# Reading a Binder Interface on an O-Methyltransferase, One Mutant at a Time

The target is an O-methyltransferase from Bacteroidota, a member of an enzyme family that transfers methyl groups to hydroxyl groups; the sequence shown may be a single domain. The binder is a 92-residue minibinder made of helices. Every structure here is a computed model, and every effect on binding is a calculated score, not a laboratory result.

Target sequence: MYFSNHDLEEYLKNHTTPVDDVLEELTRKTHLTTYNPRMLSGPIQGKFIEMLCHMIKPQRVLEIGTFTGYSTICMARAIPENAMIDTIEVNDELEDTIVEFFKKANVSQKINLIVGNALEIVDTLSHTYDLVFIDGEKSEYPQYLNAVLHKLNTGGFIIADNVLWNGKVFNPSNNDAQTNAIRQFNRMIQEDEKLENVLLPFRDGMMLIRKIY

Starting binder sequence: GKRGKPKRSSKVKLAFGMIRVTLRDLVMEGDPSSEESKKLIKKLKEYIKKVVDNPDNFQSDEAYELLKKLKESDGNVSLEELKKILEVVLEE

Here is the predicted structure of the unmutated complex.
Amino acid sequence: MYFSNHDLEEYLKNHTTPVDDVLEELTRKTHLTTYNPRMLSGPIQGKFIEMLCHMIKPQRVLEIGTFTGYSTICMARAIPENAMIDTIEVNDELEDTIVEFFKKANVSQKINLIVGNALEIVDTLSHTYDLVFIDGEKSEYPQYLNAVLHKLNTGGFIIADNVLWNGKVFNPSNNDAQTNAIRQFNRMIQEDEKLENVLLPFRDGMMLIRKIY
Amino acid sequence: GKRGKPKRSSKVKLAFGMIRVTLRDLVMEGDPSSEESKKLIKKLKEYIKKVVDNPDNFQSDEAYELLKKLKESDGNVSLEELKKILEVVLEE
């Protein structure tokens, strides 16, 4: 059957629990204050992450790449009552927006925001994690994987966003550093017998990973 | 009193983030005298040192005084004191 991308997106939105006013306002502010609005998680992806959190019920979550805090809020609303998120954002210009919307969403008590470089911070964190969300600098994805595997509990999950990188990962003419890093990340996961994984075709690709042992 | 929103360097912002994380870890641990809590208190003091040299890093005088007192203590702190400090520091 023939249909447009607009028709598909509209049907999906009409058959997904709608986001609230806080997330709608955050989406609008992100579009008005950043030129890279496609870095914002959409409502379908955000709801999917919420559903994963309801199923996994993680007690401690690590997020690399807060951006404006959209996915962070989705997770915070869905994780168990006493669960916590440690979220790391390198761009300190985003801090005011992030803090503002954590307060508006009434989730500040569930979130520890750390402004700084994730590769310098992760090894200093005292906790292990049940869920890790990777959405930071794409050229560093292999290093993020190595760092977080030491912090991930057996049976824990990693979600990594942007793993298709606009289709560049399967186009042989793309040889830039970010594309090669994502290819390496995907290969490292596929070849690691301690991990099981599925690459989901959400927007720019989402890798769902479970640590077996 | 409150001092308005301070302008913080990247290192000070990181230190406040780590102070919040470490305080929450201590409260969740629940026993300040445990070996795990002693390690966390030592770590906490290292991050406190990075912010208390300059009172202008703080939004409130209370946060400044509580962290300064904790830094200078011998590490013998009650869970109730840690909970109070966390409550105040979360506003920073």
């Amino acid at each position: 059957m023939y249909f447009s991308n607009h028709d598909l997106e509209e049907y999906l939105k009409n058959h997904t629990t709608p986001v609230d006013d806080v997330l709608e306002e955050l989406t609008r502010k992100t579009h008005l204050t950043t030129y890279n609005p496609r870095m914002l998680s959409g409502p379908i992806q955000g709801k999917f992450i919420e559903m994963l959190c309801h199923m996994i019920k993680p007690q401690r979550v690590l997020e690399i790449g807060t951006f404006t805090g959209y996915s962070t809020i989705c997770m915070a609303r869905a994780i168990p009552e006493n669960a916590m998120i440690d979220t790391i954002e390198v761009n300190d210009e985003l801090e005011d927006t992030i803090v503002e919307f954590f307060k508006k969403a009434n989730v500040s008590q569930k979130i520890n925001l750390i402004v700084g470089n994730a590769l310098e911070i992760v090894d200093t964190l005292s906790h292990t994690y049940d869920l890790v969300f990777i959405d930071g600098e794409k050229s560093e994805y292999p290093q993020y994987l190595n760092a977080v595997l030491h912090k991930l509990n057996t049976g824990g999950f990693i979600i990594a966003d942007n793993v298709l990188w606009n289709g560049k990962v399967f186009n042989p003419s793309n040889n830039d550093a970010q594309t090669n890093a994502i290819r390496q990340f995907n290969r490292m996961i596929q070849e690691d017998e301690k991990l099981e994984n599925v690459l989901l075709p959400f927007r720019d690709g989402m890798m769902l990973i479970r640590k077996i042992y | 009193g409150k001092r308005g929103k301070p302008k913080r360097s990247s290192k000070v912002k990181l230190a406040f983030g780590m102070i919040r994380v470490t305080l929450r870890d201590l409260v969740m641990e629940g026993d300040p005298s445990s070996e795990e809590s002693k390690k966390l208190i030592k770590k906490l003091k290292e991050y406190i040192k990075k912010v208390v040299d300059n009172p202008d890093n703080f939004q409130s005088d209370e946060a400044y005084e509580l962290l300064k007192k904790l830094k200078e203590s011998d590490g013998n702190v009650s869970l109730e004191e840690l909970k109070k400090i966390l409550e105040v520091v979360l506003e920073e």

In the starting model, the binder lays its helix 1 along the target. Near the start of the chain, K5 (in a loop) and K13 form salt bridges with an acidic stretch of target helix: K5 with D96, K13 with D92 and E95. K13 also rests against target V115. Further along, L14 sits against target I121, M18 against I114 and L125, and V21 against N112 and I114. R20 hydrogen-bonds to the backbone of target L113. R24 contacts M84, Q109 and N112 and makes several hydrogen bonds there, while D25 pairs with R60 and H127. From helix 2, K43 reaches T124 and S126.

Each mutant below is built on the current lead, the best-scoring design so far. Try to guess each outcome before reading the solution.

## 1. Mutant K13H + M28R

Problem: Two helix 1 residues change together. K13 packs against target D92 and V115 and forms salt bridges with D92 and E95. M28, further along, only grazes R60 and M84. What happens when K13 becomes histidine and M28 becomes arginine?

Solution: The mutant is inferior by the score, so the starting design remains the current lead. The model does not settle on a trustworthy placement, which leaves no new contacts to read. Histidine carries less positive charge than lysine, but with two substitutions at once the cause cannot be assigned.

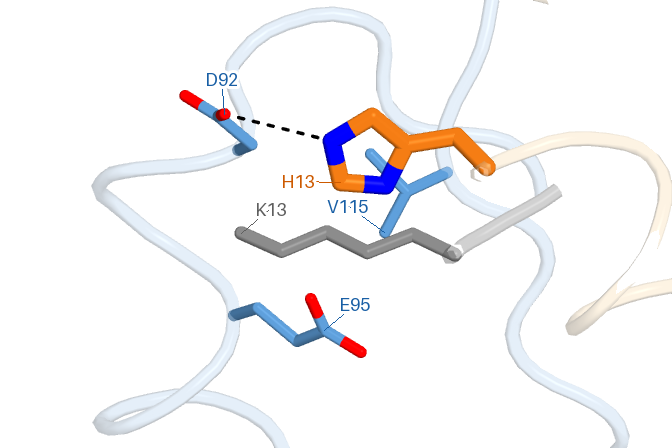
Close-up of K13H, with the old side chain gray, the new one orange and target residues D92, E95 and V115 blue. These views use one predicted model apiece and draw its polar contacts as dashes; the text counts only contacts that most of the models share.

## 2. Mutant L14I

Problem: L14 on helix 1 lies against target I121, one oily side chain on another. Isoleucine has the same number of carbons but a different branching. Does the swap matter?

Solution: It is favored by the calculation, and L14I is carried forward. I14 still packs against I121. Elsewhere, K5 now pairs with E95, while K13 loses its salt bridge with E95 and R24 loses its hydrogen bond to the Q109 backbone. Isoleucine plainly preserves the nonpolar contact, but these contacts do not explain why it scores better than leucine.

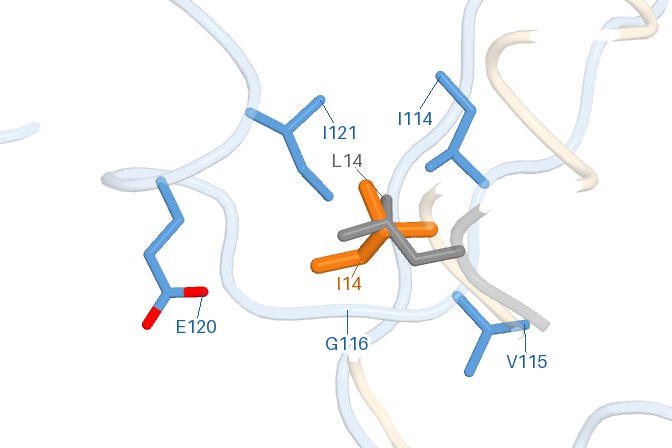
Close-up of L14I beside target residues I114, V115, G116, E120 and I121.

## 3. Mutant K5H

Problem: In the current lead, K5 sits in the loop before helix 1 and forms a salt bridge with target E95. What follows if it becomes histidine?

Solution: Predicted binding is weaker, and the current lead keeps K5. H5 makes only a glancing contact with D96, and the salt bridge is gone. A likely reason is charge: histidine is mostly neutral near physiological pH, so it is a less dependable partner for acidic residues.

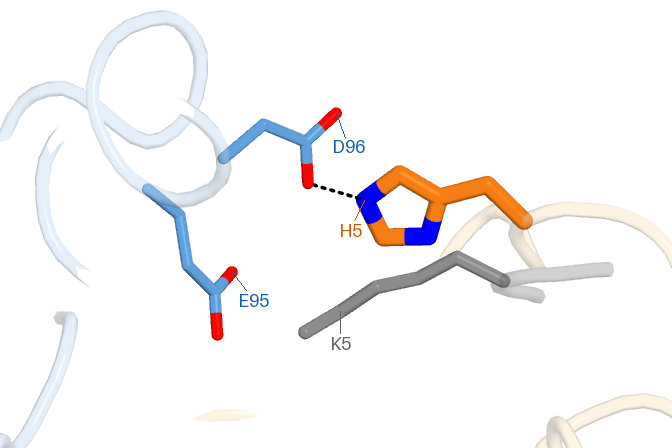
Close-up of K5H beside target residues E95 and D96.

## 4. Mutant K5R + M28R

Problem: Position 5 changes again, this time to arginine, which keeps the positive charge. M28, which has no steady partner on the target in this lead, also becomes arginine. Do the two substitutions together improve the design?

Solution: This mutant is superior by the score and becomes the current lead. R5 packs against E95 and forms salt bridges with both E95 and D96. R28 hydrogen-bonds to the backbone of target N82 and packs on M84. Both new side chains find partners, which probably contributes, though the pair does not show how much each one adds.

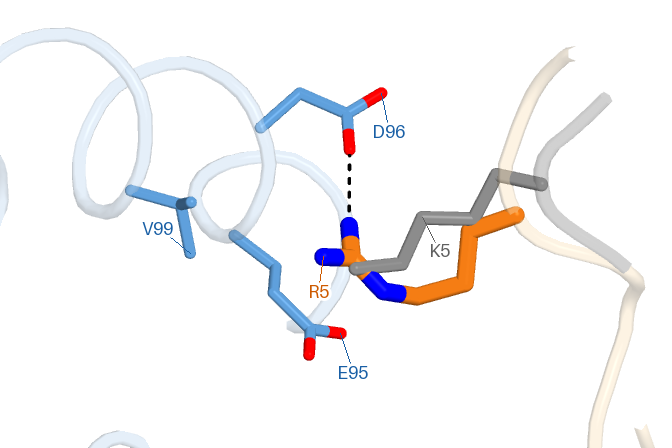
Close-up of K5R beside target residues E95, D96 and V99.

## 5. Mutant R20K

Problem: R20, midway along helix 1, hydrogen-bonds to the backbone of target L113. Lysine is also long and positively charged. Can it stand in?

Solution: The score barely moves: the calculation treats the two as roughly equal, and the current lead keeps R20. K20 loses the hydrogen bond and merely brushes N112. The inference is that this one hydrogen bond carries little weight in the prediction, at least when a positive charge remains.

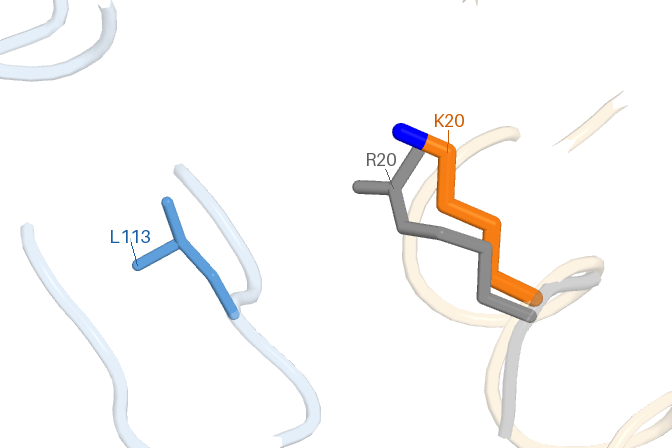
Close-up of R20K beside target residue L113.

## 6. Mutant T22I + G75D

Problem: Neither residue has a steady contact with the target. T22 is on helix 1 and G75 is in a loop. T22 becomes isoleucine and G75 becomes aspartate. Can substitutions away from the interface shift the prediction?

Solution: They can: the pair is favored by the calculation, and both substitutions are carried forward. Neither I22 nor D75 gains a steady contact with the target. The interface therefore does not explain the improvement, and the two effects cannot be separated.

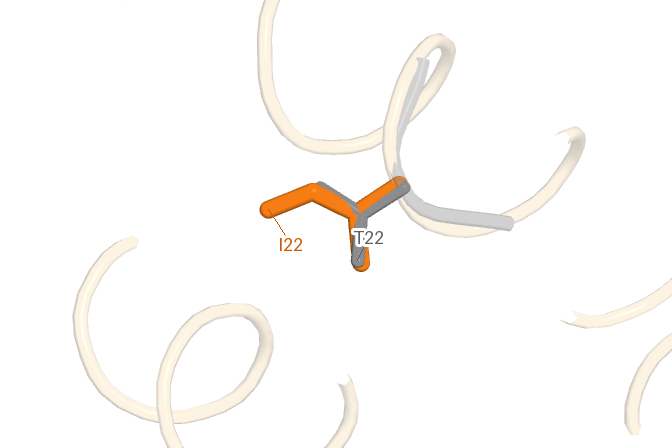
Close-up of T22I, where no target residue is close enough to be drawn.

## 7. Mutant I14R + R24Y + E91I

Problem: Three contact residues change. I14 packs on target I121. R24 packs on M84 and Q109 and hydrogen-bonds to N112 and to the backbones of S108 and I111. E91, on helix 4, forms a salt bridge with target K103. They become arginine, tyrosine and isoleucine. Can new contacts replace the old?

Solution: The mutant is strongly disfavored by the calculation, and the current lead stands. R14 does gain a salt bridge with E120 while still touching I121, and Y24 packs on R60 and M84 and hydrogen-bonds to the N82 backbone. I91, however, has no steady contact, and K13 loses its salt bridge with D92. One reading is that the new contacts do not make up for the polar ones lost, but no single substitution can be blamed.

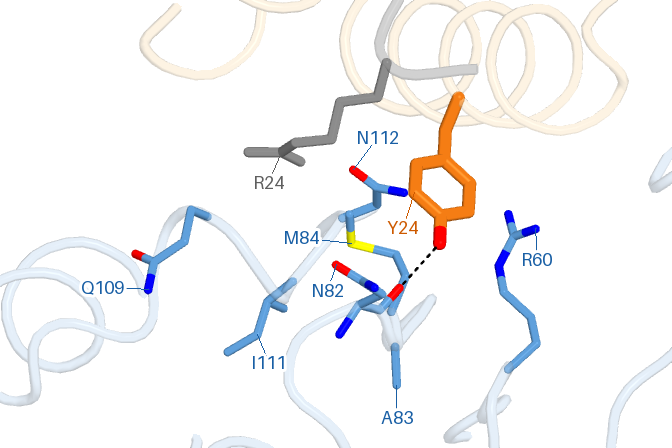
Close-up of R24Y beside target residues R60, N82, A83, M84, Q109, I111 and N112.

## 8. Mutant R5K + K13H + K39E

Problem: R5 pairs with target E95 and D96, and K13 packs on D92 and V115 with a salt bridge to D92. K39, on helix 2, has no steady contact. Position 5 returns to lysine, K13 becomes histidine and K39 becomes glutamate. Is this a step up or down?

Solution: Predicted binding is stronger, and all three substitutions enter the current lead. K5 keeps both salt bridges, H13 keeps its packing on D92 and V115 but not its salt bridge, and E39 touches nothing steadily. Lysine and arginine share a positive charge, which fits the preserved pairing at position 5. The source of the gain remains unresolved among the three.

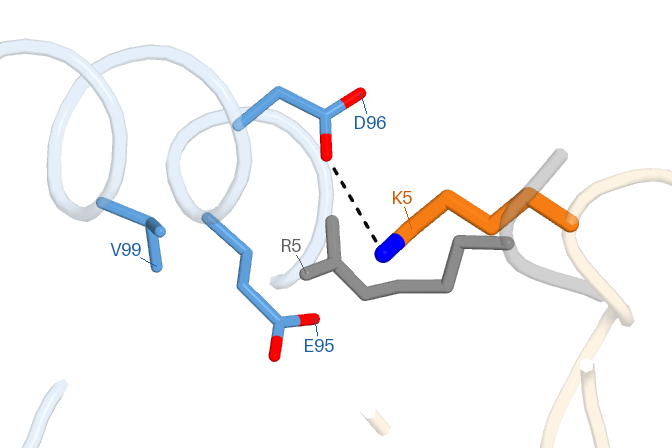
Close-up of R5K beside target residues E95, D96 and V99.

## 9. Mutant H13K + G17A

Problem: H13 packs on target D92 and V115. G17, one helical turn later, lightly touches L113 and I114. Position 13 goes back to lysine, and G17 becomes alanine. Does the design tolerate this?

Solution: The mutant is far inferior by the score, and the current lead is unchanged. The model yields no reliable placement, so there are no new contacts to interpret. Alanine is bulkier than glycine and might crowd a close approach, but H13K changes at the same time, so this is only a possibility.

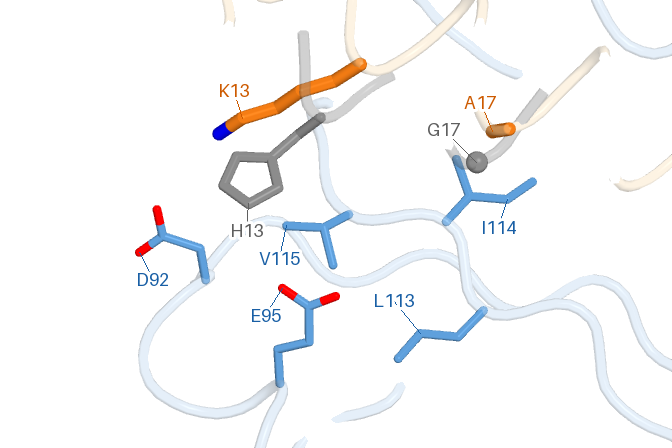
Close-up of H13K and G17A beside target residues D92, E95, L113, I114 and V115.

## 10. Mutant H13K + I22T + D25E

Problem: All three residues are on helix 1. H13 packs on target D92 and V115, I22 has no steady contact, and D25 forms a salt bridge with R60 and both packs on and hydrogen-bonds to H127. They become lysine, threonine and glutamate. How does the trio fare?

Solution: The calculation disfavors it heavily, and none of it is kept. K13 regains a salt bridge with D92, and E25 keeps the one with R60 but loses the hydrogen bond to H127. Elsewhere, K5 loses E95, M18 loses T124 and K43 loses its hydrogen bond to the T124 backbone. The extra methylene in glutamate may fit less well beside H127, but the share of each substitution is unknown.

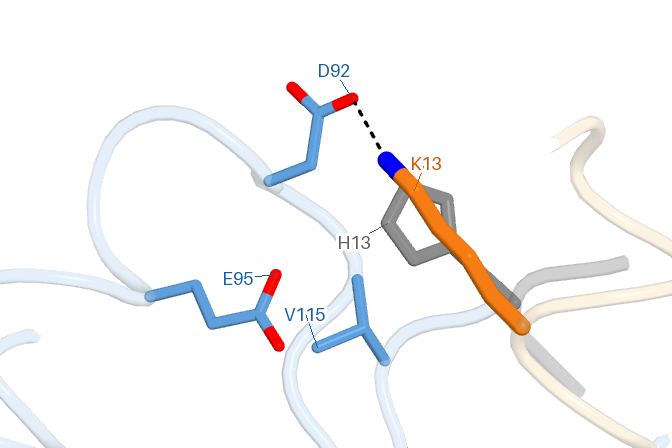
Close-up of H13K beside target residues D92, E95 and V115.

## 11. Mutant R20F + R24E

Problem: R20 hydrogen-bonds to the backbone of target L113. R24 packs on M84 and Q109 and hydrogen-bonds to N112 and the I111 backbone. One becomes phenylalanine, the other glutamate. Can the site accept both?

Solution: Predicted binding is far weaker, and the current lead keeps both arginines. No dependable placement emerges from the model. Both positive charges disappear, and R24E reverses one of them, which may unsettle the polar contacts here; the pair does not reveal which change matters more.

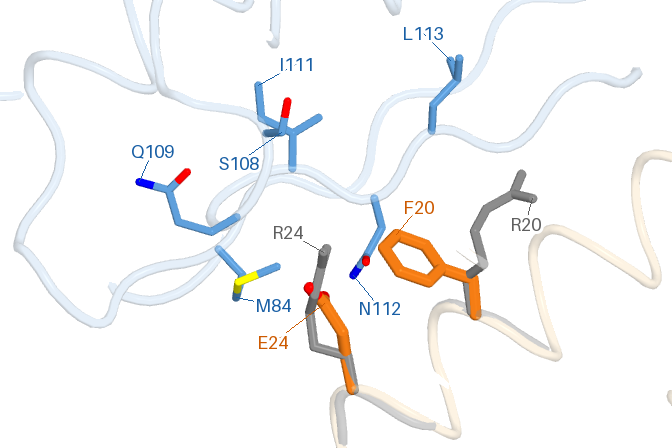
Close-up of R24E and R20F laid onto the earlier design's pose, beside target residues M84, S108, Q109, I111, N112 and L113.

## 12. Mutant K5G + V21F + R24E

Problem: K5 forms salt bridges with target E95 and D96, V21 packs on N112 and I114, and R24 holds the same contacts as before. They become glycine, phenylalanine and glutamate. What does the prediction make of it?

Solution: The mutant is expected to hurt binding badly, and the current lead remains. Again the modelled placement cannot be trusted. Glycine has no side chain with which to pair with the acids, and glutamate reverses the charge at position 24; either could contribute, as could the larger ring at position 21.

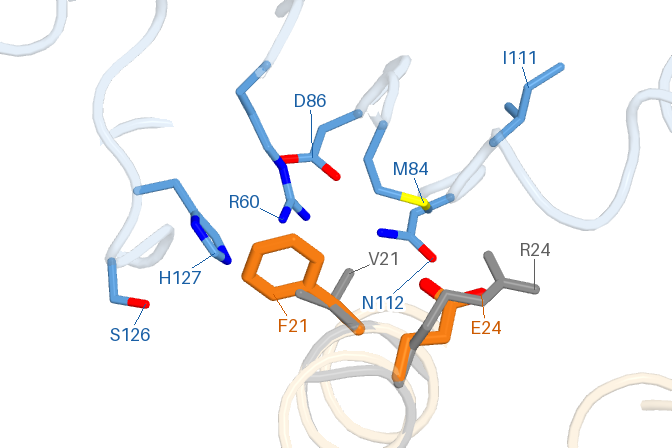
Close-up of R24E and V21F laid onto the earlier design's pose, beside target residues R60, M84, D86, I111, N112, S126 and H127.

## 13. Mutant I14K

Problem: I14 packs on target I121, with E120 next door. Lysine might find the acid but gives up the oily side chain. Which consideration wins?

Solution: By the score, the substitution is far inferior, so I14 stays. The model offers no credible placement and hence no evidence of a new pairing. Because this is a lone substitution, the loss belongs to position 14, probably because a charged side chain suits a nonpolar contact poorly.

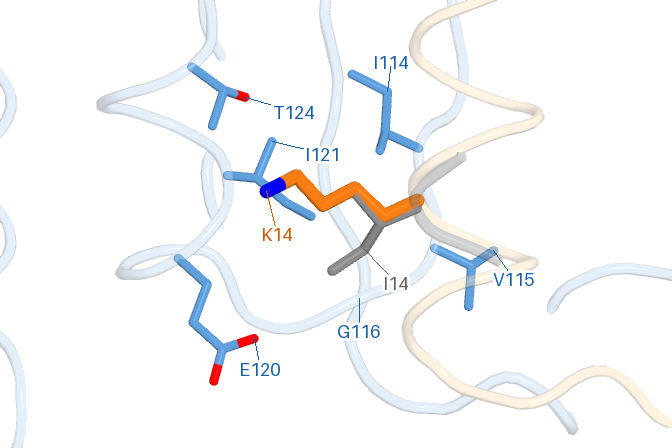
Close-up of I14K beside target residues I114, V115, G116, E120, I121 and T124.

## 14. Mutant S10M + R24L

Problem: S10, near the start of helix 1, just grazes target E120. R24 packs on M84 and Q109 and hydrogen-bonds to N112 and the I111 backbone. They become methionine and leucine. Can oily side chains serve instead?

Solution: The calculation comes down hard against the mutant, and the current lead holds. No placement is reliable enough to read. Leucine cannot make side-chain hydrogen bonds, a plausible weakness at position 24, although S10M may also play a part.

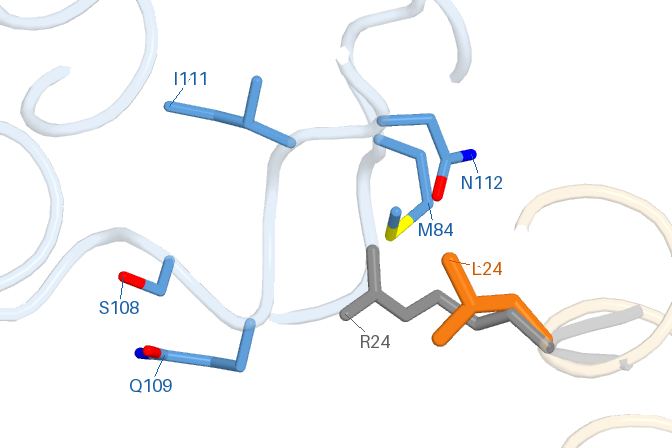
Close-up of R24L laid onto the earlier design's pose, beside target residues M84, S108, Q109, I111 and N112.

## 15. Mutant E91Y

Problem: E91, on helix 4, forms a salt bridge with target K103. Tyrosine offers a broad aromatic ring and a hydroxyl group instead. Is that a good trade?

Solution: The substitution is disfavored by the calculation, and E91 is retained. Y91 actually touches more of the target, packing on V99, K103 and S108 and hydrogen-bonding to S108. The likely cost is the lost charge pairing with K103, which the added contacts do not appear to repay.

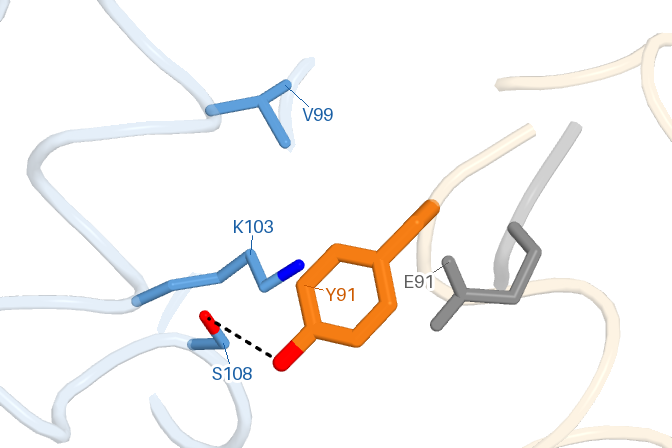
Close-up of E91Y beside target residues V99, K103 and S108.

## The final design

The best design overall is the lead from mutant 8. Relative to the start, it carries K13H, L14I, T22I, M28R, K39E and G75D, and its predicted binding is far stronger.

Final binder sequence: GKRGKPKRSSKVHIAFGMIRVILRDLVREGDPSSEESKELIKKLKEYIKKVVDNPDNFQSDEAYELLKKLKESDDNVSLEELKKILEVVLEE

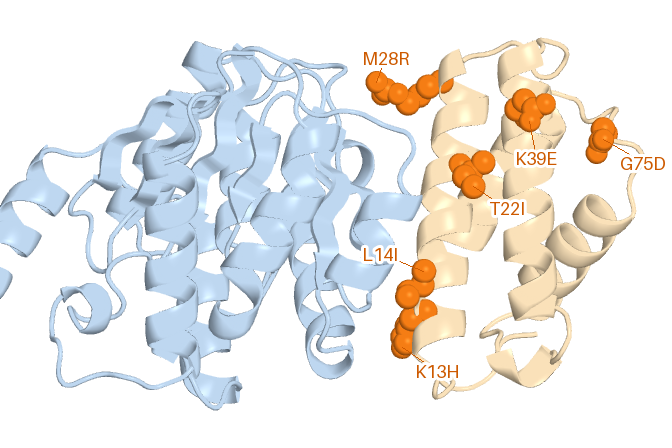
The whole final complex, with the target pale blue, the binder pale orange and the side chains that differ from the start shown as orange spheres.

## What this target wants from a binder

The predictions favor a helix 1 that matches the target's character from one end to the other. At position 5, facing target E95 and D96, they favor a positive side chain: lysine and arginine both pair there, while histidine alone scores worse. At position 14, against I121, they favor a nonpolar side chain, with isoleucine ahead of leucine. Lysine alone is heavily disfavored there, and arginine fares badly in company.

Position 24 appears to need arginine for its mix of packing and hydrogen bonds near M84, Q109, I111 and N112. Tyrosine, glutamate and leucine all coincide with large losses, though always alongside other substitutions. Position 20 is more forgiving, since lysine scores about as well as arginine. On helix 4, an acid at position 91 suits K103 better than tyrosine does.

Other lessons are less certain. Histidine at position 13 belongs to the best design, yet it also appears in a losing pair, so its value may depend on context. Arginine at position 28 has the same mixed history, though in the final model it reaches N82 and M84. Aspartate at 25 pairs with R60 and H127, and glutamate has been tried only in a losing trio. M18 and K43 also contribute contacts but are never varied. The changes at 22, 39 and 75 accompany gains without touching the target, so the interface offers no rule for them.

What the predictions advise against is placing charge on the oily contact at 14, giving up positive charge at 5, or trading the acid at 91 for extra surface contact. Replacing R24 also looks risky. A new contact is not automatically a gain: what it displaces matters too.